# Side-chain changes in a minibinder designed against ApaG

The target was the protein ApaG from Hyphomicrobiales: METAVTHGIEVRAEAFFLEERSNPDEDEFVWSYHIEIINHGSHPVRLVSRHWTITNADGASEIVEGSGVVGKQPLLESGGQFEYSSAAPLDTPSGIMVGHYMIERGAEELLQVTIPPMSLDSPYEDRAYH

The starting design was a 65-residue minibinder: MFLTEEIEGKAVWLVVQVDEEGYYNVMVFYKQPGAKIPSGDILVDVKAKSLEEAIEKIREWIRSQ

Structure prediction before any mutation:
């Protein structure tokens, strides 16, 4: 479990390799990941958008961005939290996900909230071994 | 198997695994323009006896949104 706190907003992130959804012989690797977002501040905040940079073991990167997460723009009251899970497929046995959320506080404040980097690791990342 | 498809006017990645019983397990992701690897938030995960049936389930899900 990795964690980061930005503007009193805590983000926890963890990735899990899905062996049963992967096909290593064809360079097909899948992780699930779980995110928890906790508002430690005194004011309500709303998650507006996400931005991910996902980089495979060869250094190829893709940007994934969009409104909300899992079809939602959750409102987090003071002390409130939201959590969700999703998946990340790669064509290499390892990689990294980094990113941020844009979070609205009040009527006019837009905050960039760091998502802690997630290493996407698998039993196959040392291909010389196999 | 990673595939790209256009379903109901939406560009998607399909992440296909066939289990030992022969069922197709398919995760679906929206495809960003120009993407070279599948990535992003999962939209739906379906199970079917064939890829054809899986795609029809995905089509029905997209229509219901």
């Amino acid at each position: 479990m990795e964690t980061a706190v930005t503007h009193g907003i805590e983000v926890r992130a963890e990735a899990f390799f899905l062996e049963e959804r992967s096909n290593p012989d064809e360079d097909e690797f899948v992780w699930s990941y779980h995110i928890e977002i906790i508002n430690h501040g005194s004011h309500p905040v709303r998650l507006v958008s996400r931005h991910w940079t996902i980089t495979n073991a060869d250094g190829a990167s893709e940007i994934v961005e969009g409104s909300g997460v899992v079809g939602k723009q959750p409102l987090l009251e003071s002390g409130g939290q939201f959590e969700y899970s999703s998946a990340a497929p790669l064509d290499t046995p390892s990689g990294i996900m980094v990113g941020h959320y844009m979070i609205e506080r009040g009527a006019e404040e837009l905050l960039q909230v760091t998502i802690p980097p997630m290493s996407l690791d698998s039993p196959y990342e040392d291909r010389a071994y196999h | 198997m990673f595939l790209t498809e256009e379903i109901e006017g939406k560009a998607v990645w399909l992440v296909v695994q066939v289990d030992e019983e022969g069922y197709y397990n398919v995760m679906v992701f929206y495809k960003q323009p120009g993407a070279k690897i599948p990535s992003g938030d999962i939209l739906v995960d379906v199970k079917a006896k064939s890829l054809e049936e899986a795609i029809e389930k995905i089509r029905e899900w997209i229509r219901s949104q």

The site spanned a strand surface of ApaG and its neighbouring loops. On the target, Val30, Ile54, Val64 and the stretch from Ala87 to Leu90 offered nonpolar surface, accompanied by charged residues including Glu20, Arg21, Glu28, Arg50 and Glu62. Initially, binder Phe2, Val15, Phe29 and Pro38 gathered around target Pro89, while binder Asp41 and Asp45 formed salt bridges with target Arg50 and Arg21, respectively.

All structures and binding outcomes were computational estimates, and none was measured. Each trial was made from the running best and compared with it.

## 1. p.Phe29His

Modelling suggested that, upon p.Phe29His, the binder lost affinity. Binder Phe29 had rested against target Ala87 and Pro89, whereas the variant could not be placed reliably. The smaller, more polar histidine ring probably suited this nonpolar patch less well. The starting design was retained.

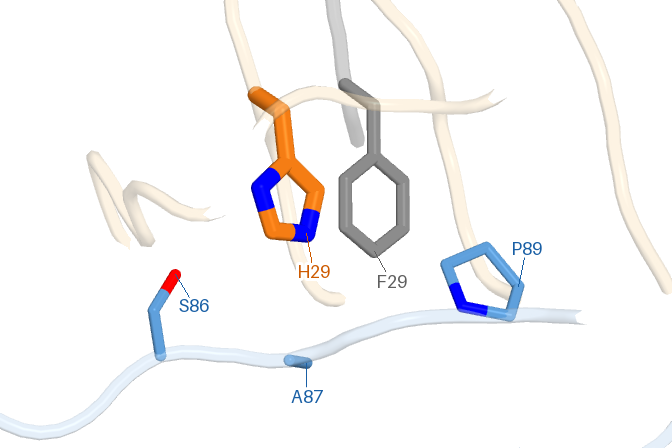
The p.Phe29His change near target Ala87 and Pro89, with the old side chain gray, the new one orange and target residues blue. Here and below, any dashes link polar atoms that lie close in one sampled model; some don't hold up in repeat predictions, and the text doesn't count them.

## 2. p.Phe2Ile + p.Asp45Gln

The p.Phe2Ile + p.Asp45Gln changes made predicted binding far weaker and were discarded. Binder Phe2 had contacted target Glu28, Pro89 and Leu90, and binder Asp45 had paired with target Arg21. No dependable arrangement emerged for the variant, and losing the ring, the charge or both could have been responsible.

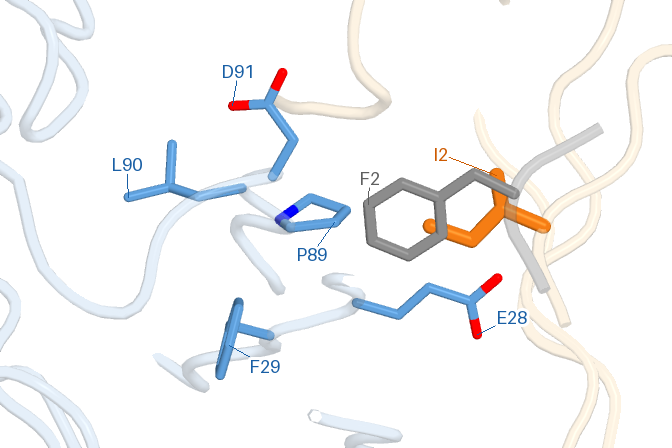
The p.Phe2Ile change beside target Glu28, Pro89 and Leu90.

## 3. p.Phe2Tyr + p.Gln17Lys

In the p.Phe2Tyr + p.Gln17Lys variant, predicted recognition of the target was better. Binder Tyr2 preserved the phenylalanine's contacts and added hydrogen bonds to the backbone of target Phe29 and Leu90. Binder Lys17, like the glutamine, lay against target Arg21, but also hydrogen-bonded to the backbone of target Ser22. Either new donor may have helped, and both entered the running best.

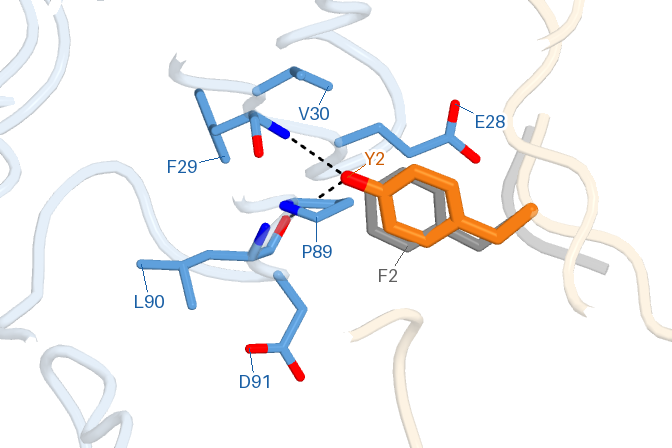
The p.Phe2Tyr change beside target Glu28, Phe29, Pro89 and Leu90.

## 4. p.Asp41Val

Upon p.Asp41Val, the binder lost modelled affinity. Binder Asp41 had combined its salt bridge to target Arg50 with hydrogen bonds to target Tyr33 and the Val70 backbone. Valine only grazed target Arg50 and Val64, presumably leaving the polar groups without a suitable partner. Aspartate was kept.

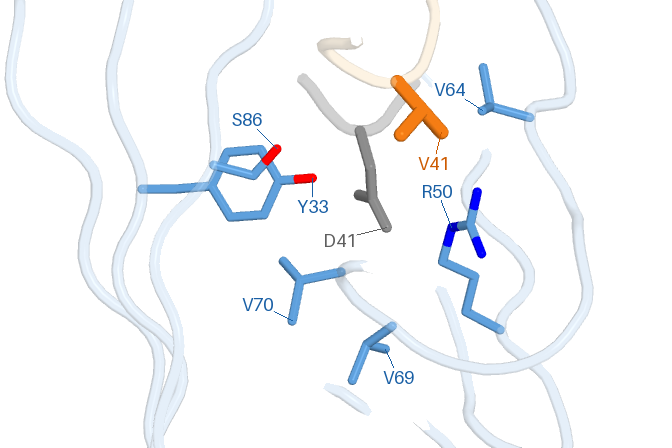
The p.Asp41Val change among target Tyr33, Arg50, Val64 and Val70.

## 5. p.Val15Tyr + p.Met27Gln

Together, p.Val15Tyr + p.Met27Gln made computed binding much weaker, and neither was adopted. Binder Val15 had touched target Pro89, and binder Met27 had lain across target Arg21, Val30 and Ala87. The variant's placement was uncertain, so crowding by tyrosine and poorer nonpolar packing by glutamine both remained conjectures.

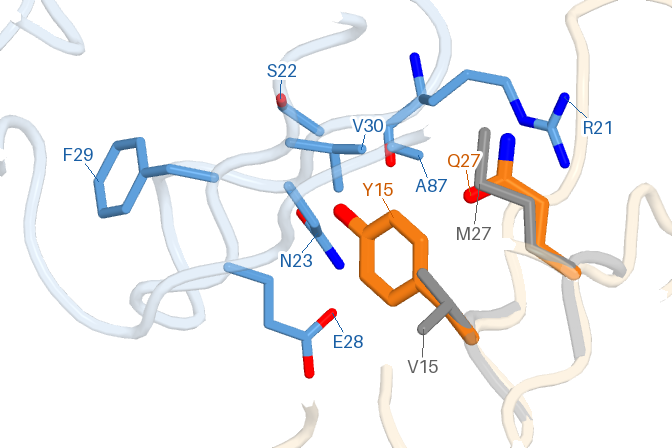
The p.Val15Tyr + p.Met27Gln variant laid onto the earlier design's pose, near target Arg21, Val30 and Ala87.

## 6. p.Ser39Thr + p.Ile42Met

The p.Ser39Thr + p.Ile42Met variant was predicted to recognize the target better and became the running best. Binder Ser39 had scarcely reached target Ile54 and Val64, whereas threonine nestled against target Ile54, Glu62 and Pro89 and hydrogen-bonded to the Pro89 backbone. Binder Met42 contacted target Ser86 and Ala87, where isoleucine had engaged Ser86. Threonine's added methyl group plausibly improved the fit, although neither change was isolated.

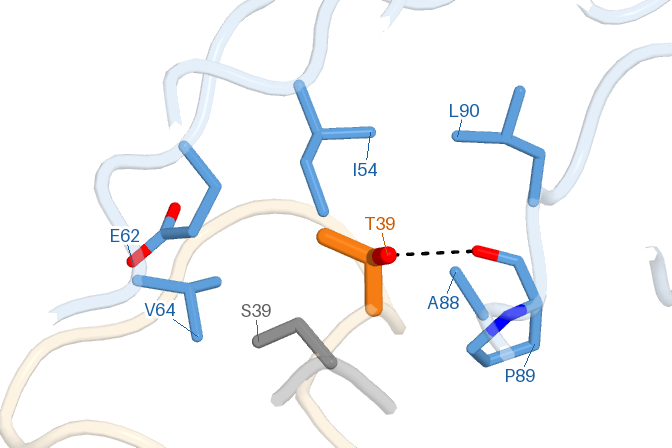
The p.Ser39Thr change among target Ile54, Glu62 and Pro89.

## 7. p.Lys47Arg

Modelling indicated that, after p.Lys47Arg, the binder retained roughly the same affinity. Neither residue at this binder strand position made a lasting contact with the target, and the positive charge was conserved. The running best kept lysine.

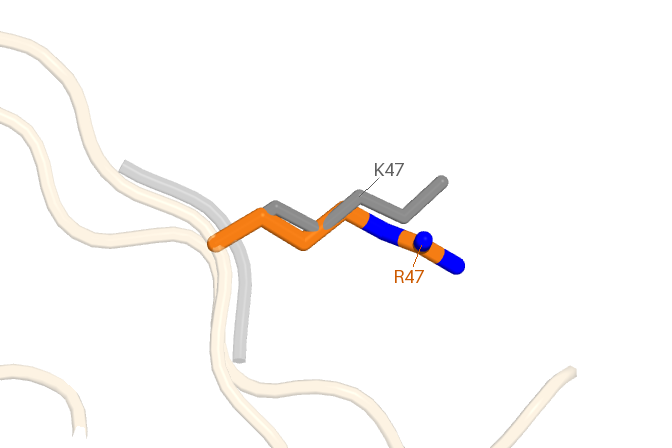
The p.Lys47Arg change, with no target residue close enough to be drawn.

## 8. p.Ile37Met

The p.Ile37Met change weakened predicted binding and was dropped. Ile37, in a binder loop, had covered target Ala60, Ser61 and Glu62, but methionine turned toward target Leu90 and Asp91. Although contacts also shifted elsewhere, this suggested that the compact, branched isoleucine better fitted the target strand.

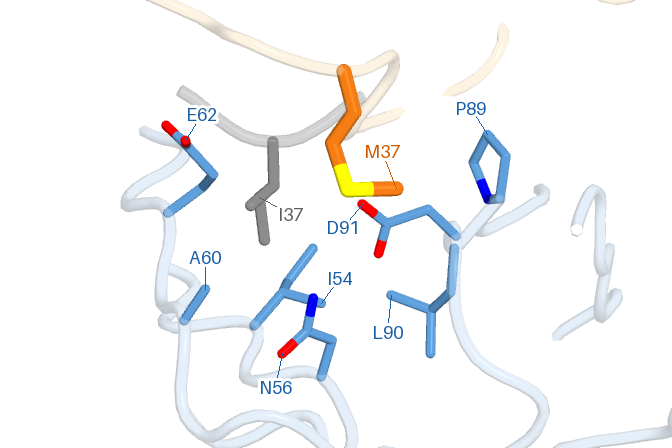
The p.Ile37Met change near target Ala60, Glu62, Leu90 and Asp91.

## 9. p.Tyr30Glu

In the p.Tyr30Glu variant, computed recognition was better, and the change was carried forward. Binder Tyr30 had made no consistent target contact, and glutamate only brushed target Arg50. Elsewhere, binder Val15 gained contact with target Val30. Longer-range attraction between the carboxylate and arginine was possible, but direct contacts did not clearly explain the gain.

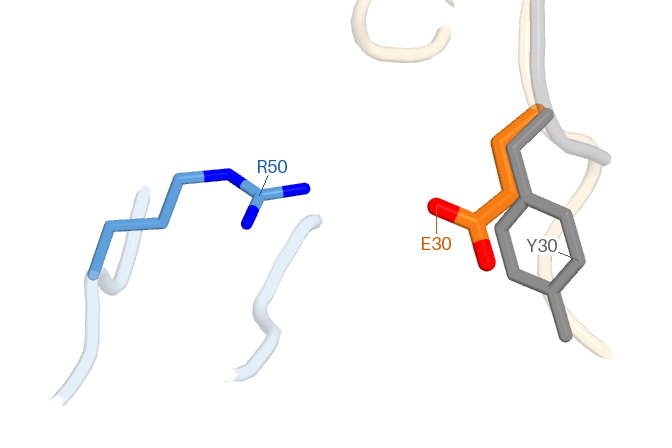
The p.Tyr30Glu change near target Arg50.

## 10. p.Tyr2Trp + p.Val15Ala

With p.Tyr2Trp + p.Val15Ala, the binder was predicted to lose affinity. By this stage, binder Tyr2 consistently made only a backbone hydrogen bond to target Glu28. Tryptophan kept it and added packing against target Glu28, Pro89 and Leu90, while binder Ala15 lost valine's contact with target Val30. This trial could not separate the effects, and both changes were set aside.

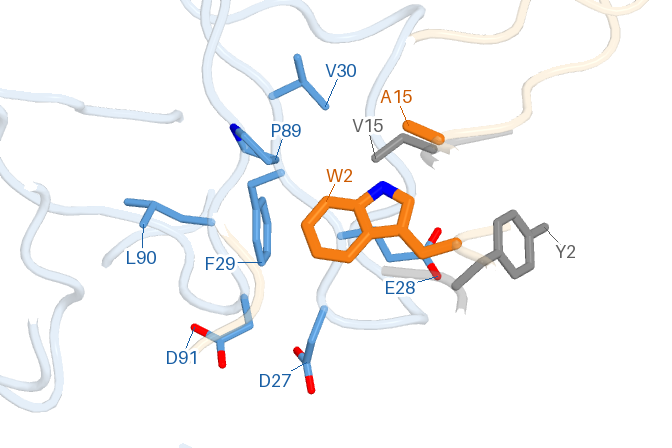
The p.Tyr2Trp + p.Val15Ala changes near target Glu28, Val30, Pro89 and Leu90.

## 11. p.Gln32Ile

Introducing p.Gln32Ile made modelled binding weaker. Gln32, in a binder loop, had leaned on target Val64, whereas isoleucine met target Glu62. Trading a nonpolar neighbour for an acidic one may have been unfavourable for a hydrocarbon side chain. Glutamine stayed.

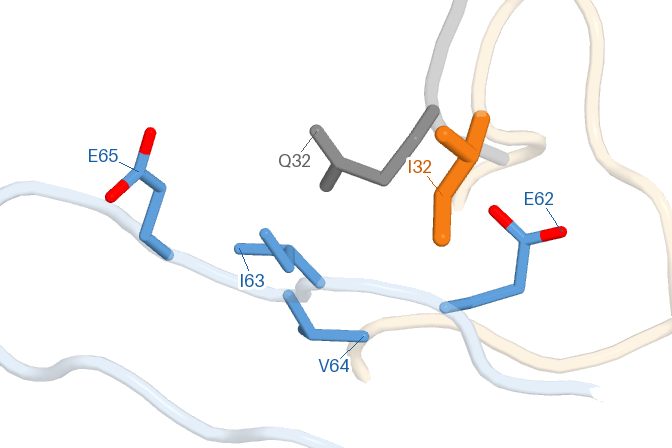
The p.Gln32Ile change beside target Glu62 and Val64.

## 12. p.Thr39Leu

In the p.Thr39Leu variant, predicted recognition was far poorer. Binder Leu39 still touched target Ile54 and Glu62 and reached Val64, but lost threonine's packing and hydrogen bond at target Pro89. The position appeared to favour a small side chain bearing a hydroxyl, and threonine was retained.

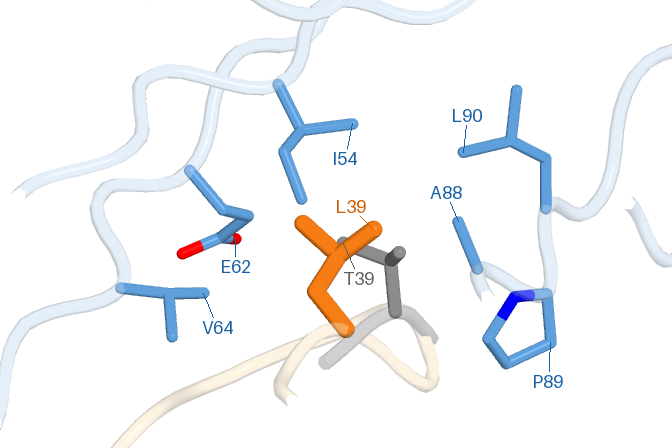
The p.Thr39Leu change among target Ile54, Glu62, Val64 and Pro89.

## 13. p.Lys17Phe

Upon p.Lys17Phe, the binder suffered a large loss of computed affinity. Binder Lys17 had lain against target Glu20 and bonded to the Ser22 backbone. Phenylalanine contacted target Glu20 and Arg21 but offered neither a donor nor a positive charge, a likely reason for the loss. Binder Val16 also lost its backbone hydrogen bond to target Asn23. Lysine was kept.

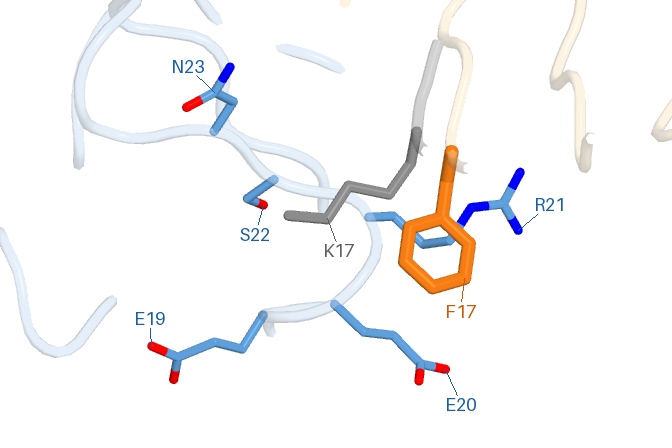
The p.Lys17Phe change beside target Glu20, Arg21, Ser22 and Asn23.

## 14. p.Lys17His + p.Asp41Phe

The p.Lys17His + p.Asp41Phe pair made predicted binding weaker and was not retained. Binder His17 hydrogen-bonded to the target backbone at Glu20 instead of Ser22. Binder Phe41 spread over target Arg50, Trp52, Val64, Glu65 and Gly66, giving up aspartate's salt bridge and its hydrogen bonds to target Tyr33 and Ser86. Those losses echoed trial 4, although histidine might also have contributed.

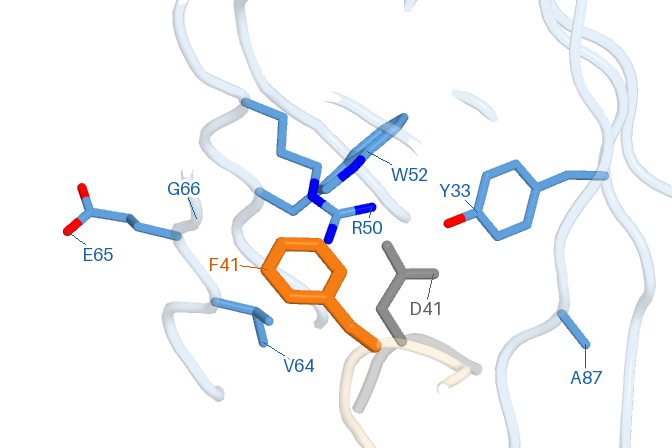
The p.Asp41Phe change among target Tyr33, Arg50, Trp52 and Val64.

## 15. p.Thr39Trp

For the p.Thr39Trp variant, modelled recognition was much poorer. Binder Trp39 kept contact with target Ile54 and Glu62 and extended to Val64, Ala88 and Met97, yet, like leucine, forfeited the bond to the target Pro89 backbone. Broader coverage apparently could not replace the fit of threonine, which remained.

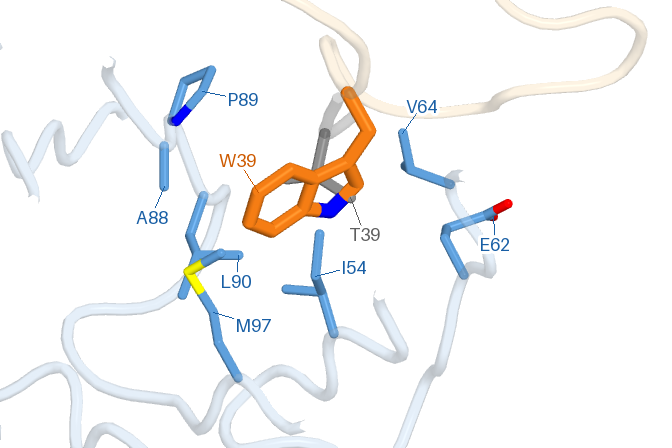
The p.Thr39Trp change among target Ile54, Ala88, Pro89 and Met97.

## 16. p.Lys17Tyr + p.Pro38Ala

Modelling suggested that, upon p.Lys17Tyr + p.Pro38Ala, affinity fell sharply. Binder Tyr17 hydrogen-bonded to target Glu20 but lacked lysine's bond to target Ser22. Binder Pro38 had rested on target Asp91, which alanine merely skimmed. The lost charge, a more flexible loop or both may have mattered, and neither change was kept.

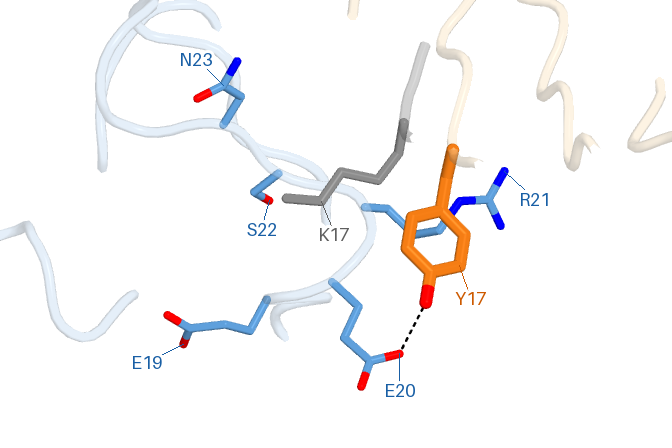
The p.Lys17Tyr change beside target Glu20, Arg21 and Ser22.

## 17. p.Ala11Pro + p.Val15Ala

The p.Ala11Pro + p.Val15Ala changes left predicted binding about the same, and the running best stood. Binder position 11 had no persistent target contact before or after, while binder Ala15 again lost touch with target Val30. That contact therefore seemed dispensable, pointing tentatively to tryptophan as the liability in trial 10.

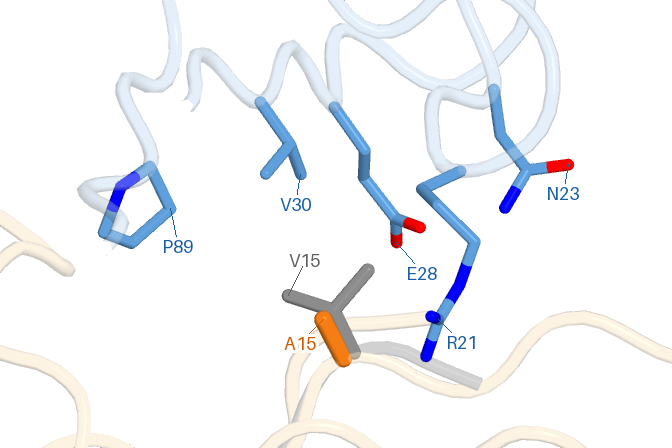
The p.Val15Ala change near target Val30 and Pro89.

## 18. p.Gln32Leu + p.Ile37Lys

In the p.Gln32Leu + p.Ile37Lys variant, computed recognition was far poorer. Binder Leu32 preserved the contact with target Val64. Binder Ile37 had covered target Asn56, Ala60, Ser61 and Glu62, whereas lysine hardly engaged target Glu62 or Asp91 despite their opposite charge. Lost packing was a plausible cause, though the changes were not separated. Both were discarded.

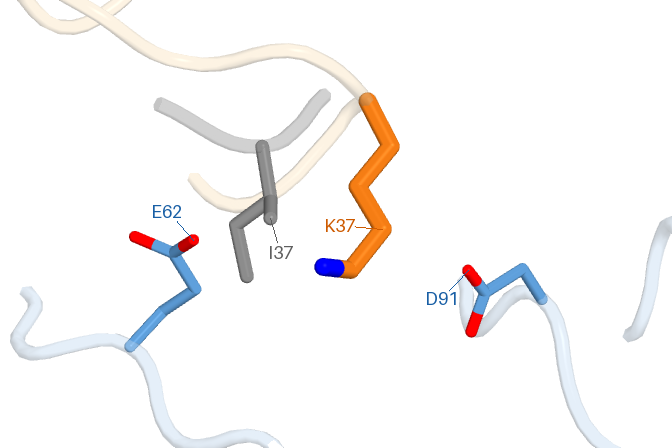
The p.Ile37Lys change near target Glu62 and Asp91, with the old binder laid onto the new pose.

## 19. p.Ile37Phe

Following p.Ile37Phe, the binder lost predicted affinity. Binder Phe37 kept isoleucine's partners, target Asn56, Ala60, Ser61 and Glu62, and added Asp91, so the contacts did not explain the decline. Isoleucine was retained.

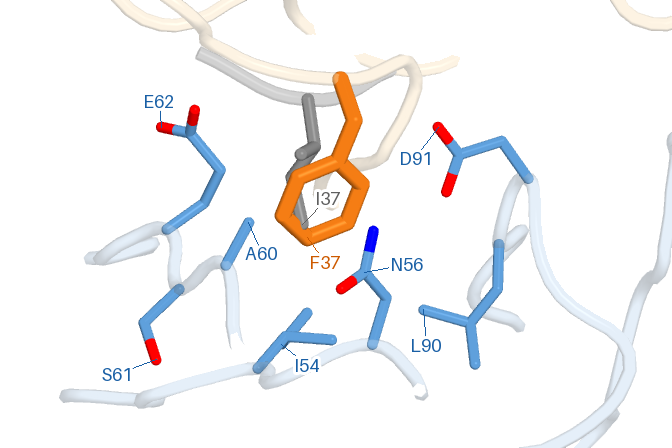
The p.Ile37Phe change among target Asn56, Ala60, Ser61, Glu62 and Asp91.

## The resulting design and the preferences of ApaG

The overall best design arose in trial 9 and carried p.Phe2Tyr + p.Gln17Lys + p.Tyr30Glu + p.Ser39Thr + p.Ile42Met. It was predicted to bind far better than the starting design, and its interface was modelled with confidence.

Its sequence was: MYLTEEIEGKAVWLVVKVDEEGYYNVMVFEKQPGAKIPTGDMLVDVKAKSLEEAIEKIREWIRSQ

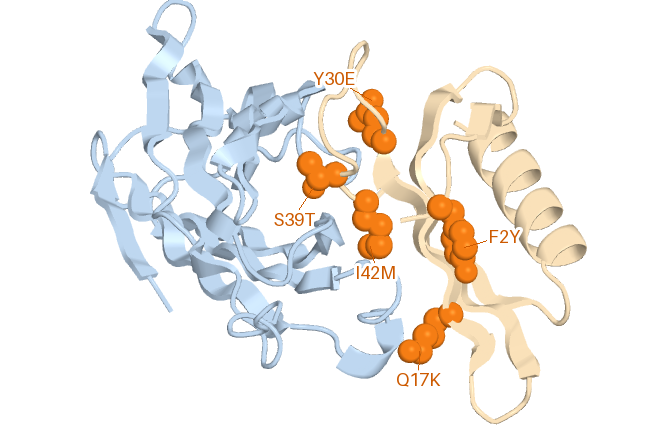
The whole final complex, with the target pale blue, the binder pale orange and side chains that differ from the start as orange spheres.

The predictions favoured a closely fitted binder loop from positions 37 to 42. Position 37 was best served by isoleucine against target Ala60 to Glu62, and position 39 by a small hydroxyl-bearing threonine that reached the target Pro89 backbone. Position 41 favoured a carboxylate facing target Arg50, Tyr33 and Ser86. Binder Met42, adopted alongside Thr39, joined target Ala87 through a backbone-to-backbone hydrogen bond.

Outside this loop, the models favoured a nonpolar ring at binder position 29, over target Ala87 to Pro89, a flexible, positively charged donor at position 17, near target Glu20 and Ser22, and glutamate at position 30. Support for binder Tyr2, Met27, Pro38 and Asp45 came only from paired changes, while binder positions 11, 15 and 47 each tolerated a substitution.

The predictions disfavoured bulky residues at binder position 39, aromatic rings at 17, nonpolar replacements at 41, isoleucine at 32, and longer, aromatic or positively charged side chains at 37. Overall, they favoured snug packing with well-matched polar partners over simply covering more of the target.